The binder covered a patch of a DUF1801 domain-containing protein made up of strands, their adjoining loops and one side of a helix. This surface mixed aromatic side chains with lysines, acidic residues and glycine-containing loops, and the binder, a 90-residue miniprotein, lay against it mainly through its second and third helices.

Target sequence: MAASKSKVDDFFNDLGLTAPEKHQVAVALRKEIKRQAKAAEERMMYGGVLYYLEESFCGIFSYKTHVTLEFSEGYRFDDKAGVLEGAGKYRRHIKFKQVPDIRDKHAAAYIEQAIKLVNS

Starting binder sequence: LEELLAKIRGAIAFAEAIKRFDPGVAKSIDDIIEDLEDLEEKVLAVKASLGDKSDASKSAREFTLEIVRYQLEFMYFKLYEVLEDSIERQ

In silico complex, binder last:
């Protein structure tokens, strides 16, 4: 029984070949999202990987110098650490350049808030 | 390729106009401009690689352009969201 490849697999495979440090960041973010939301579906959208629990609650995007975790409703979050960026009314994101940034910028706490919003 | 480059450059010009309209969003807009410039760089690299007719190079170019087109759409979406919010606040 062969596993089907997907556009999500292509995203991570390409990143692994072209940008190993960003790949490590993206994989770590993916693991944390899956740890908190085992049922979440992954879809390729807008050139990134979006995560759904019926509705999208976050996404992983890769740029030249960093990886972002994107939140469509990030304006509603408690941003105690002050790490949310974005000027629009609703959308916020967090930038990660290296794996320690994930802990240092409290990605797990923002993922948790995103899941609570989409479940509420 | 020239049409895509024109669209990216148009997005940069649009972003600059938003900064002139609302200097308070300059940091967020500058971040988007940097990402747009990275998209432009990728398209120029695709253009420079067109002489390589290998299947591997053709596939890599197609993947890159697909990502660029979707990310450009996302950048326009973000720019409109910033502009719309800026207008509402005026």
């Amino acid at each position: 029984m062969a596993a089907s490849k997907s556009k999500v697999d292509d995203f991570f495979n390409d990143l692994g070949l072209t940008a190993p440090e960003k790949h490590q960041v993206a994989v770590a973010l993916r693991k944390e999202i899956k740890r908190q939301a085992k049922a979440a579906e992954e879809r390729m959208m807008y050139g990134g990987v979006l995560y759904y629990l019926e509705e999208s609650f976050c996404g992983i995007f890769s740029y030249k110098t960093h990886v972002t975790l994107e939140f469509s409703e990030g304006y509603r979050f408690d941003d105690k650490a002050g790490v949310l960026e974005g000027a629009g009314k609703y959308r916020r994101h967090i930038k990660f350049k290296q794996v320690p940034d994930i802990r240092d910028k409290h990605a797990a706490a923002y993922i948790e808030q995103a899941i609570k919003l989409v479940n509420s | 390729l020239e049409e895509l480059l024109a669209k990216i450059r148009g997005a940069i010009a649009f972003a600059e106009a938003i900064k002139r309209f609302d200097p308070g969003v300059a940091k967020s807009i500058d971040d988007i401009i940097e990402d747009l410039e990275d998209l432009e760089e990728k398209v120029l690299a695709v253009k420079a690689s067109l002489g390589d007719k290998s299947d591997a190079s053709k596939s890599a170019r197609e993947f890159t352009l697909e990502i660029v087109r979707y990310q450009l759409e996302f950048m326009y979406f973000k720019l409109y969201e910033v502009l719309e919010d800026s207008i509402e606040r005026q």

All structures and all effects on binding were computed, not measured. Each round made one or two replacements in the reference, meaning the best design up to that point, and was compared with it.

## Round 1

The pair p.Asp31Glu + p.Phe63Asp was predicted to leave binding about the same, so the starting design stayed the reference. On binder helix 2, Asp31 had formed a salt bridge with target Lys95, close to the like-charged Glu85. Glutamate stayed near Glu85, rested against Lys95 and hydrogen-bonded to target His93. On helix 3, Asp63 gave up the phenylalanine's contacts with target Asp10 and Asp14. The effects may have been small or may have cancelled.

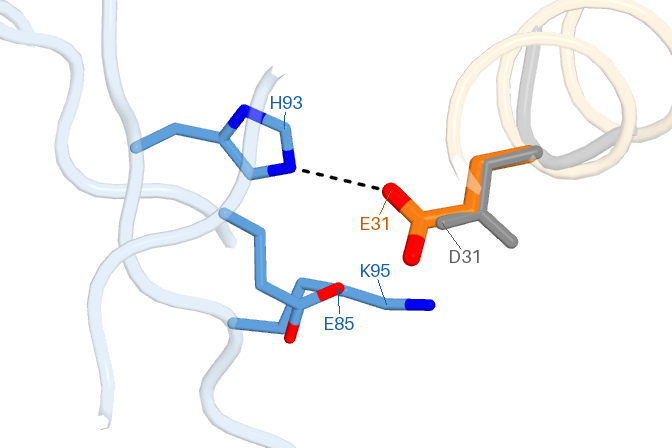
Binder p.Asp31Glu beside target Glu85, His93 and Lys95, with the old side chain gray, the new one orange and target residues blue. Throughout, dashed lines are the polar contacts of just the one model drawn; a bond that most other predictions lack is treated as absent in the text.

## Round 2

On helix 3, p.Ile67Lys was predicted to be harmless but no help, and was not kept. Isoleucine had only grazed target Met44 and Gly47, and lysine only grazed Asp14, forming no salt bridge despite the opposite charges.

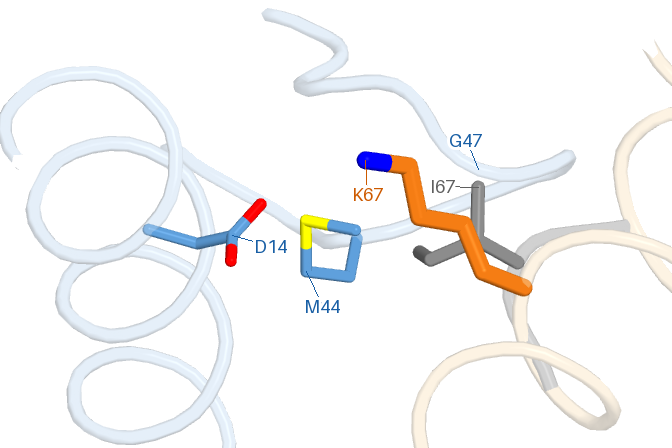
Binder p.Ile67Lys with target Asp14, Met44 and Gly47.

## Round 3

Combining p.Asp31Tyr + p.Gln71Phe was predicted to weaken binding greatly, and both were dropped. The variant could not be placed reliably on the target. Tyrosine could not reproduce the salt bridge to target Lys95, nor phenylalanine the glutamine's hydrogen bond to the backbone of target Ser62. Either loss, or the added bulk, might have been responsible.

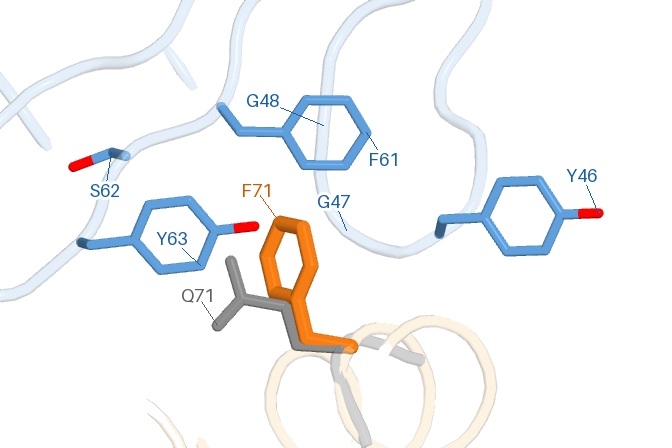
Binder p.Gln71Phe, superimposed on the reference pose, with target Tyr46, Phe61, Ser62 and Tyr63 among the residues drawn.

## Round 4

With p.Phe63Ile + p.Asp85Glu, predicted binding weakened and the reference stood. Binder Ile63 lost the ring's contacts with target Asp10 and Asp14, while binder Glu85, late in helix 3, lay against target Gly88 and Lys89 as aspartate had. Binder Gln71 also lost its hydrogen bond to target Ser62. Neither replacement could be blamed individually.

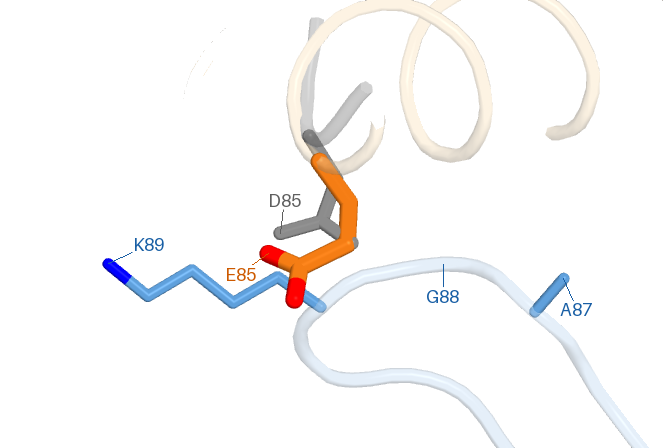
Binder p.Asp85Glu with target Ala87, Gly88 and Lys89.

## Round 5

The replacement p.Asp35Leu was predicted to strengthen binding and entered the reference. Both side chains reached from helix 2 to target Tyr63. A hydrocarbon probably suited that aromatic ring better than a carboxylate, which is costly to shield from water. Binder Gln71 also gained contact with the same tyrosine, although binder Lys27 came near the like-charged target Lys95.

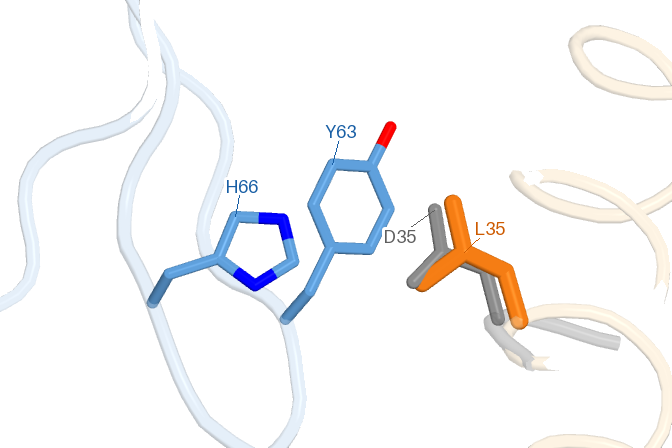
Binder p.Asp35Leu with target Tyr63 and His66.

## Round 6

Near the end of helix 3, p.Glu88Arg was predicted to be very harmful and was discarded. Glutamate had made a salt bridge with target Lys89, whereas the variant had no dependable binding geometry. The likely cause was the charge reversal, which would turn that attraction into repulsion.

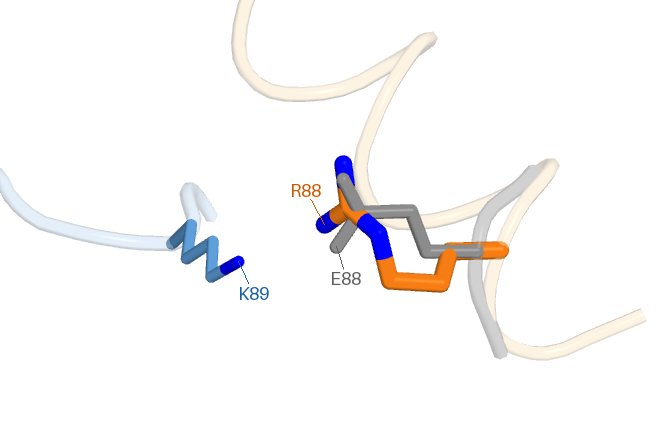
Binder p.Glu88Arg, superimposed on the reference pose, with target Lys89.

## Round 7

For p.Asp31Trp + p.Asp85Tyr, the prediction was much weaker binding, and neither was carried forward. Tryptophan lay against target His66, Thr68, His93 and Lys95 and hydrogen-bonded to His66, but the salt bridge to Lys95 was gone. Binder Tyr85 kept the contacts with target Gly88 and Lys89. The contacts alone did not explain so large a drop, though a bulky ring may have fitted poorly among the polar neighbours of position 31.

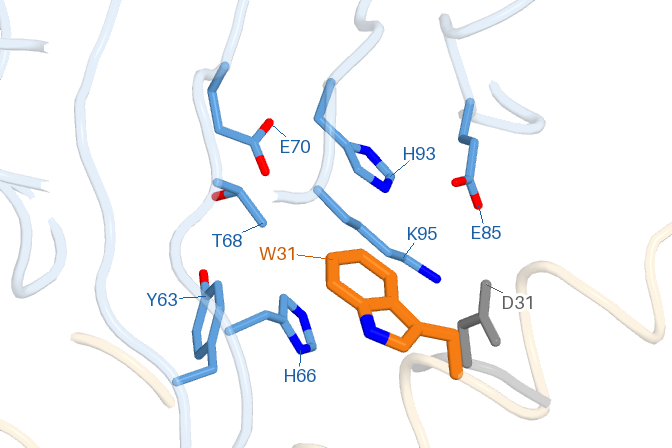
Binder p.Asp31Trp with target residues including His66, Thr68, His93 and Lys95.

## Round 8

Together, p.Tyr70Leu + p.Phe74Ile were predicted to weaken binding severely, leaving the reference unchanged. Both helix 3 rings had leaned on target Tyr46, and Phe74 had also met target Phe61, Glu70 and Arg91. No trustworthy arrangement emerged for the variant. Losing the broadly engaged Phe74 ring was a plausible cause, but this pair did not isolate it.

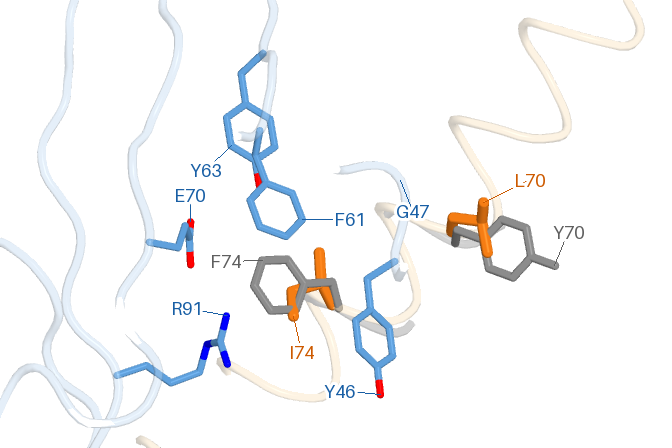
Binder p.Tyr70Leu + p.Phe74Ile with target residues including Tyr46, Phe61, Glu70 and Arg91.

## Round 9

By itself, p.Phe63Tyr was predicted to be helpful, and it was kept. The old and new rings both rested on target Asp14, and binder Lys27 no longer sat near target Lys95. A hydroxyl might have suited the acidic target helix, but no new hydrogen bond appeared to account for the gain.

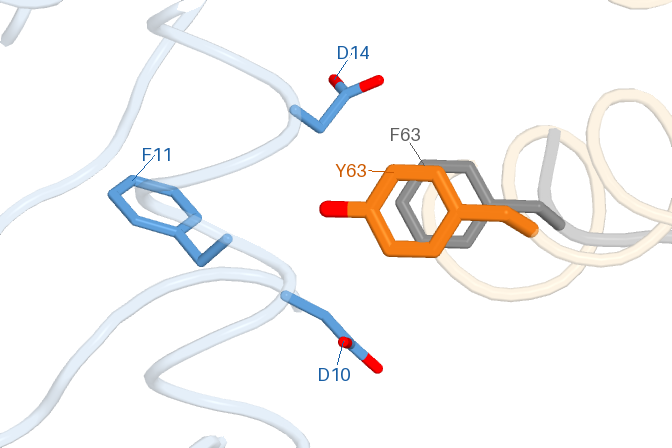
Binder p.Phe63Tyr with target Asp10, Phe11 and Asp14.

## Round 10

The pair p.Ala60Arg + p.Asp85Tyr was predicted to strengthen binding and became part of the reference. Binder position 60, on helix 3, made no lasting target contact before or after. Tyr85 covered target Gly88 and Lys89 as aspartate had, while binder Glu88 added close contact with Lys89 and binder Lys78 lost its contact with target Arg91. A flat ring may have lain well over the glycine, but credit could not be assigned. Its acceptance here suggested that tryptophan had been the main problem in round 7.

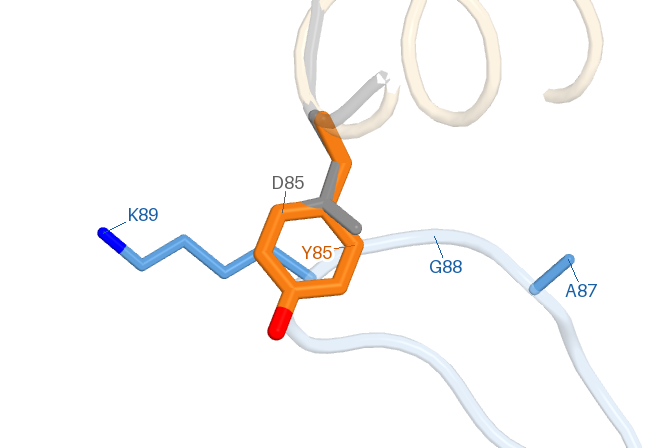
Binder p.Asp85Tyr with target Ala87, Gly88 and Lys89.

## Round 11

With p.Leu35Ile + p.Tyr70Gly, predicted binding strengthened, and both were carried forward. Isoleucine maintained the contact with target Tyr63, while glycine only brushed target Tyr46 and Gly47. Elsewhere, binder Gln71 gained a backbone-to-backbone hydrogen bond with target Tyr46, binder Ile67 settled against target Gly47, and binder Asp38 formed a salt bridge with target Lys64. Glycine usually destabilizes helices, but removing the ring may have let helix 3 approach the target loop. The isoleucine could also have contributed.

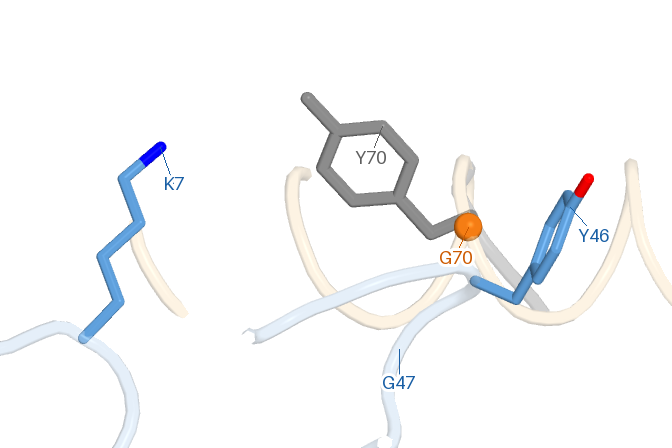
Binder p.Tyr70Gly with target Lys7, Tyr46 and Gly47.

## Round 12

On helix 3, p.Phe77Leu + p.Glu81Asn was predicted to be neutral and was not adopted. Position 77 traded a glancing contact with target Arg91 for one with Tyr46. Glu81 had rested on target Gly88, whereas asparagine merely skimmed Gly88 and Lys89. Both binder positions appeared peripheral.

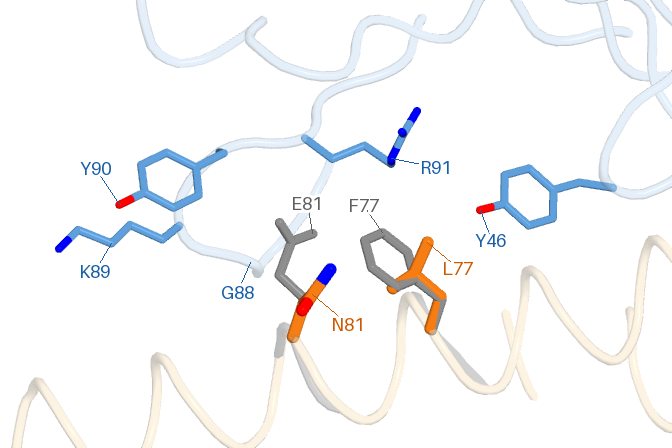
Binder p.Phe77Leu + p.Glu81Asn with target Tyr46 and Gly88 through Arg91.

## Round 13

Alone, p.Asp31Arg was predicted to weaken binding sharply and was rejected. The complex could not be modelled with confidence. Aspartate had paired with target Lys95, so a long, positive side chain probably brought repulsion and crowding that the nearby target Glu85 could not offset.

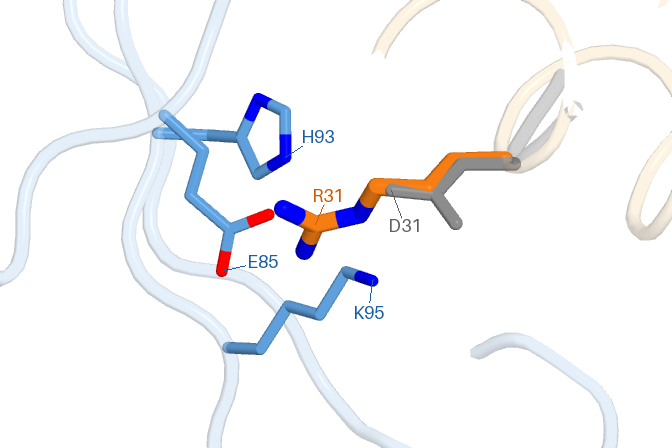
Binder p.Asp31Arg, superimposed on the reference pose, with target Glu85, His93 and Lys95.

## Round 14

The helix 2 pair p.Lys27Arg + p.Asp31Ser was predicted to be harmless, without displacing the reference. Lys27 had again been close to the positive target Lys95, while arginine made no persistent contact. Serine exchanged the salt bridge to Lys95 for a hydrogen bond and removed a negative charge beside target Glu85, perhaps an even trade. Binder Glu81 also lost contact with target Gly88. In this combination, the salt bridge seemed dispensable.

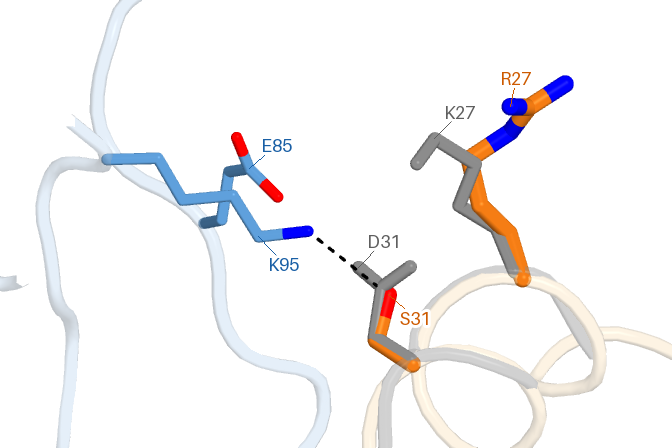
Binder p.Lys27Arg + p.Asp31Ser with target Glu85 and Lys95.

## Round 15

Combining p.Phe74Asn + p.Glu81Trp was predicted to be harmful, so the reference held. Asparagine still touched target Tyr46 and hydrogen-bonded to Arg91, but lost Phe61 and Glu70. Tryptophan scarcely reached target Gly88 and Tyr90. Binder Phe77 gained contact with Tyr46, while binder Glu88 fitted less closely against target Lys89. As in round 8, the missing Phe74 ring was a likely but unisolated cause.

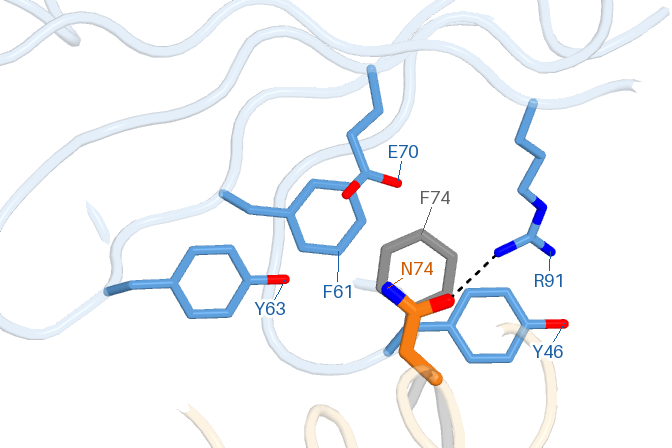
Binder p.Phe74Asn with target Tyr46, Phe61, Tyr63, Glu70 and Arg91.

## Round 16

For p.Tyr63Phe + p.Met75Leu, predicted binding was about unchanged, and neither was retained. Phenylalanine met target Asp10 and Asp14 just as the binder's tyrosine had. Leu75, on helix 3, lost methionine's contact with target Tyr63, while binder Ile67 gained one with target Met44. The hydroxyl's advantage from round 9 was not evident, perhaps because of the accompanying replacement or the altered reference.

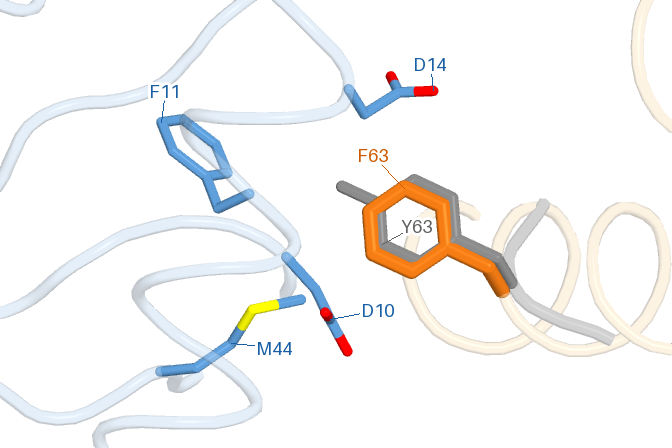
Binder p.Tyr63Phe with target Asp10, Phe11, Asp14 and Met44.

## Round 17

The replacement p.Ile67Gln was predicted neither to strengthen nor to weaken binding appreciably, and was left out. Glutamine preserved the contact with target Gly47 and added a hydrogen bond to its backbone. Binder Glu81 swapped contact with target Gly88 for a salt bridge with Arg91. These polar bonds may only have repaid the cost of displacing water.

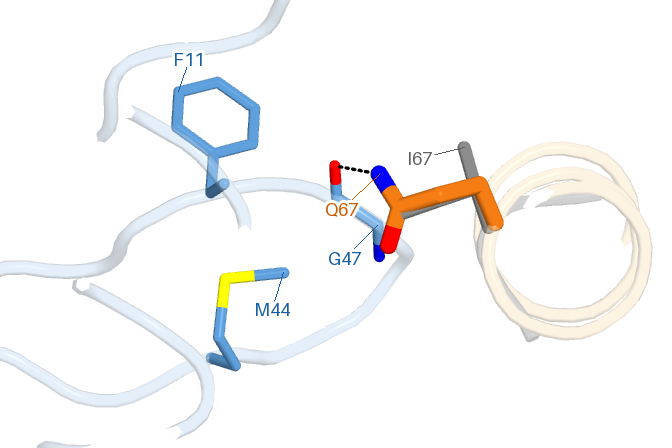
Binder p.Ile67Gln with target Phe11, Met44 and Gly47.

## Round 18

By itself, p.Tyr63Trp was predicted to preserve binding, and the binder kept its tyrosine. Tryptophan extended the contacts from target Asp10 and Asp14 to Phe11 and Met44, and hydrogen-bonded to Asp14. Binder Ile67 also reached Met44. Why this larger footprint brought no benefit was not clear from the contacts.

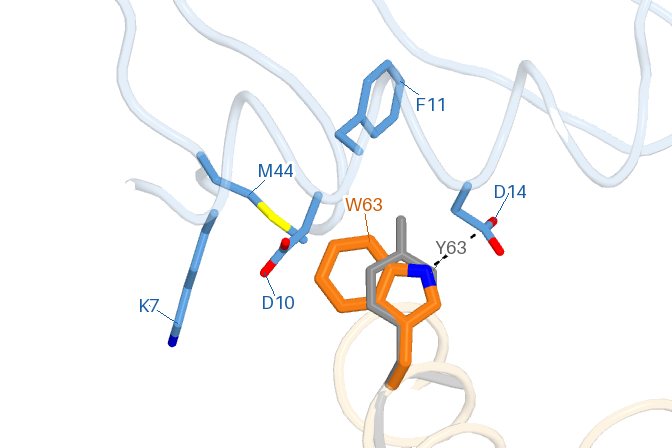
Binder p.Tyr63Trp with target Lys7, Asp10, Phe11, Asp14 and Met44.

## The design and its interface

The best design overall came from round 11 and was predicted to bind far more strongly than the start. It carried p.Asp35Ile + p.Ala60Arg + p.Phe63Tyr + p.Tyr70Gly + p.Asp85Tyr.

Final binder sequence: LEELLAKIRGAIAFAEAIKRFDPGVAKSIDDIIEILEDLEEKVLAVKASLGDKSDASKSRREYTLEIVRGQLEFMYFKLYEVLEYSIERQ

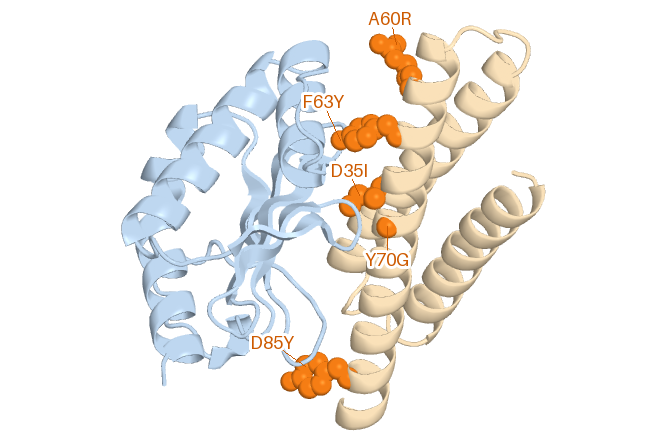
The whole final complex, with the target pale blue, the binder pale orange and side chains that differ from the start as orange spheres.

At the centre of the interface, the predictions favored binder Phe74 against target Tyr46, Phe61, Glu70 and Arg91, and leucine or isoleucine at binder position 35 against target Tyr63. They also favored designs with binder Gln71 bonded to the target backbone and, alongside Ile35, glycine at position 70.

Around the edge, they favored an aromatic residue, tyrosine doing as well as any, at binder position 63, and Tyr85 together with Arg60. The best design paired binder Asp38 and Glu41 with target Lys64, binder Glu66 with target Lys7, binder Lys78 with target Glu70, and binder Glu88 with target Lys89, though only the last of these was probed. Binder position 31 accepted aspartate, glutamate or serine, and position 67 was permissive.

The changes to avoid, by these predictions, were arginine at binder positions 31 and 88, both facing target lysines. On the evidence of paired replacements, the same went for large rings at position 31 and the removal of Gln71 or Phe74.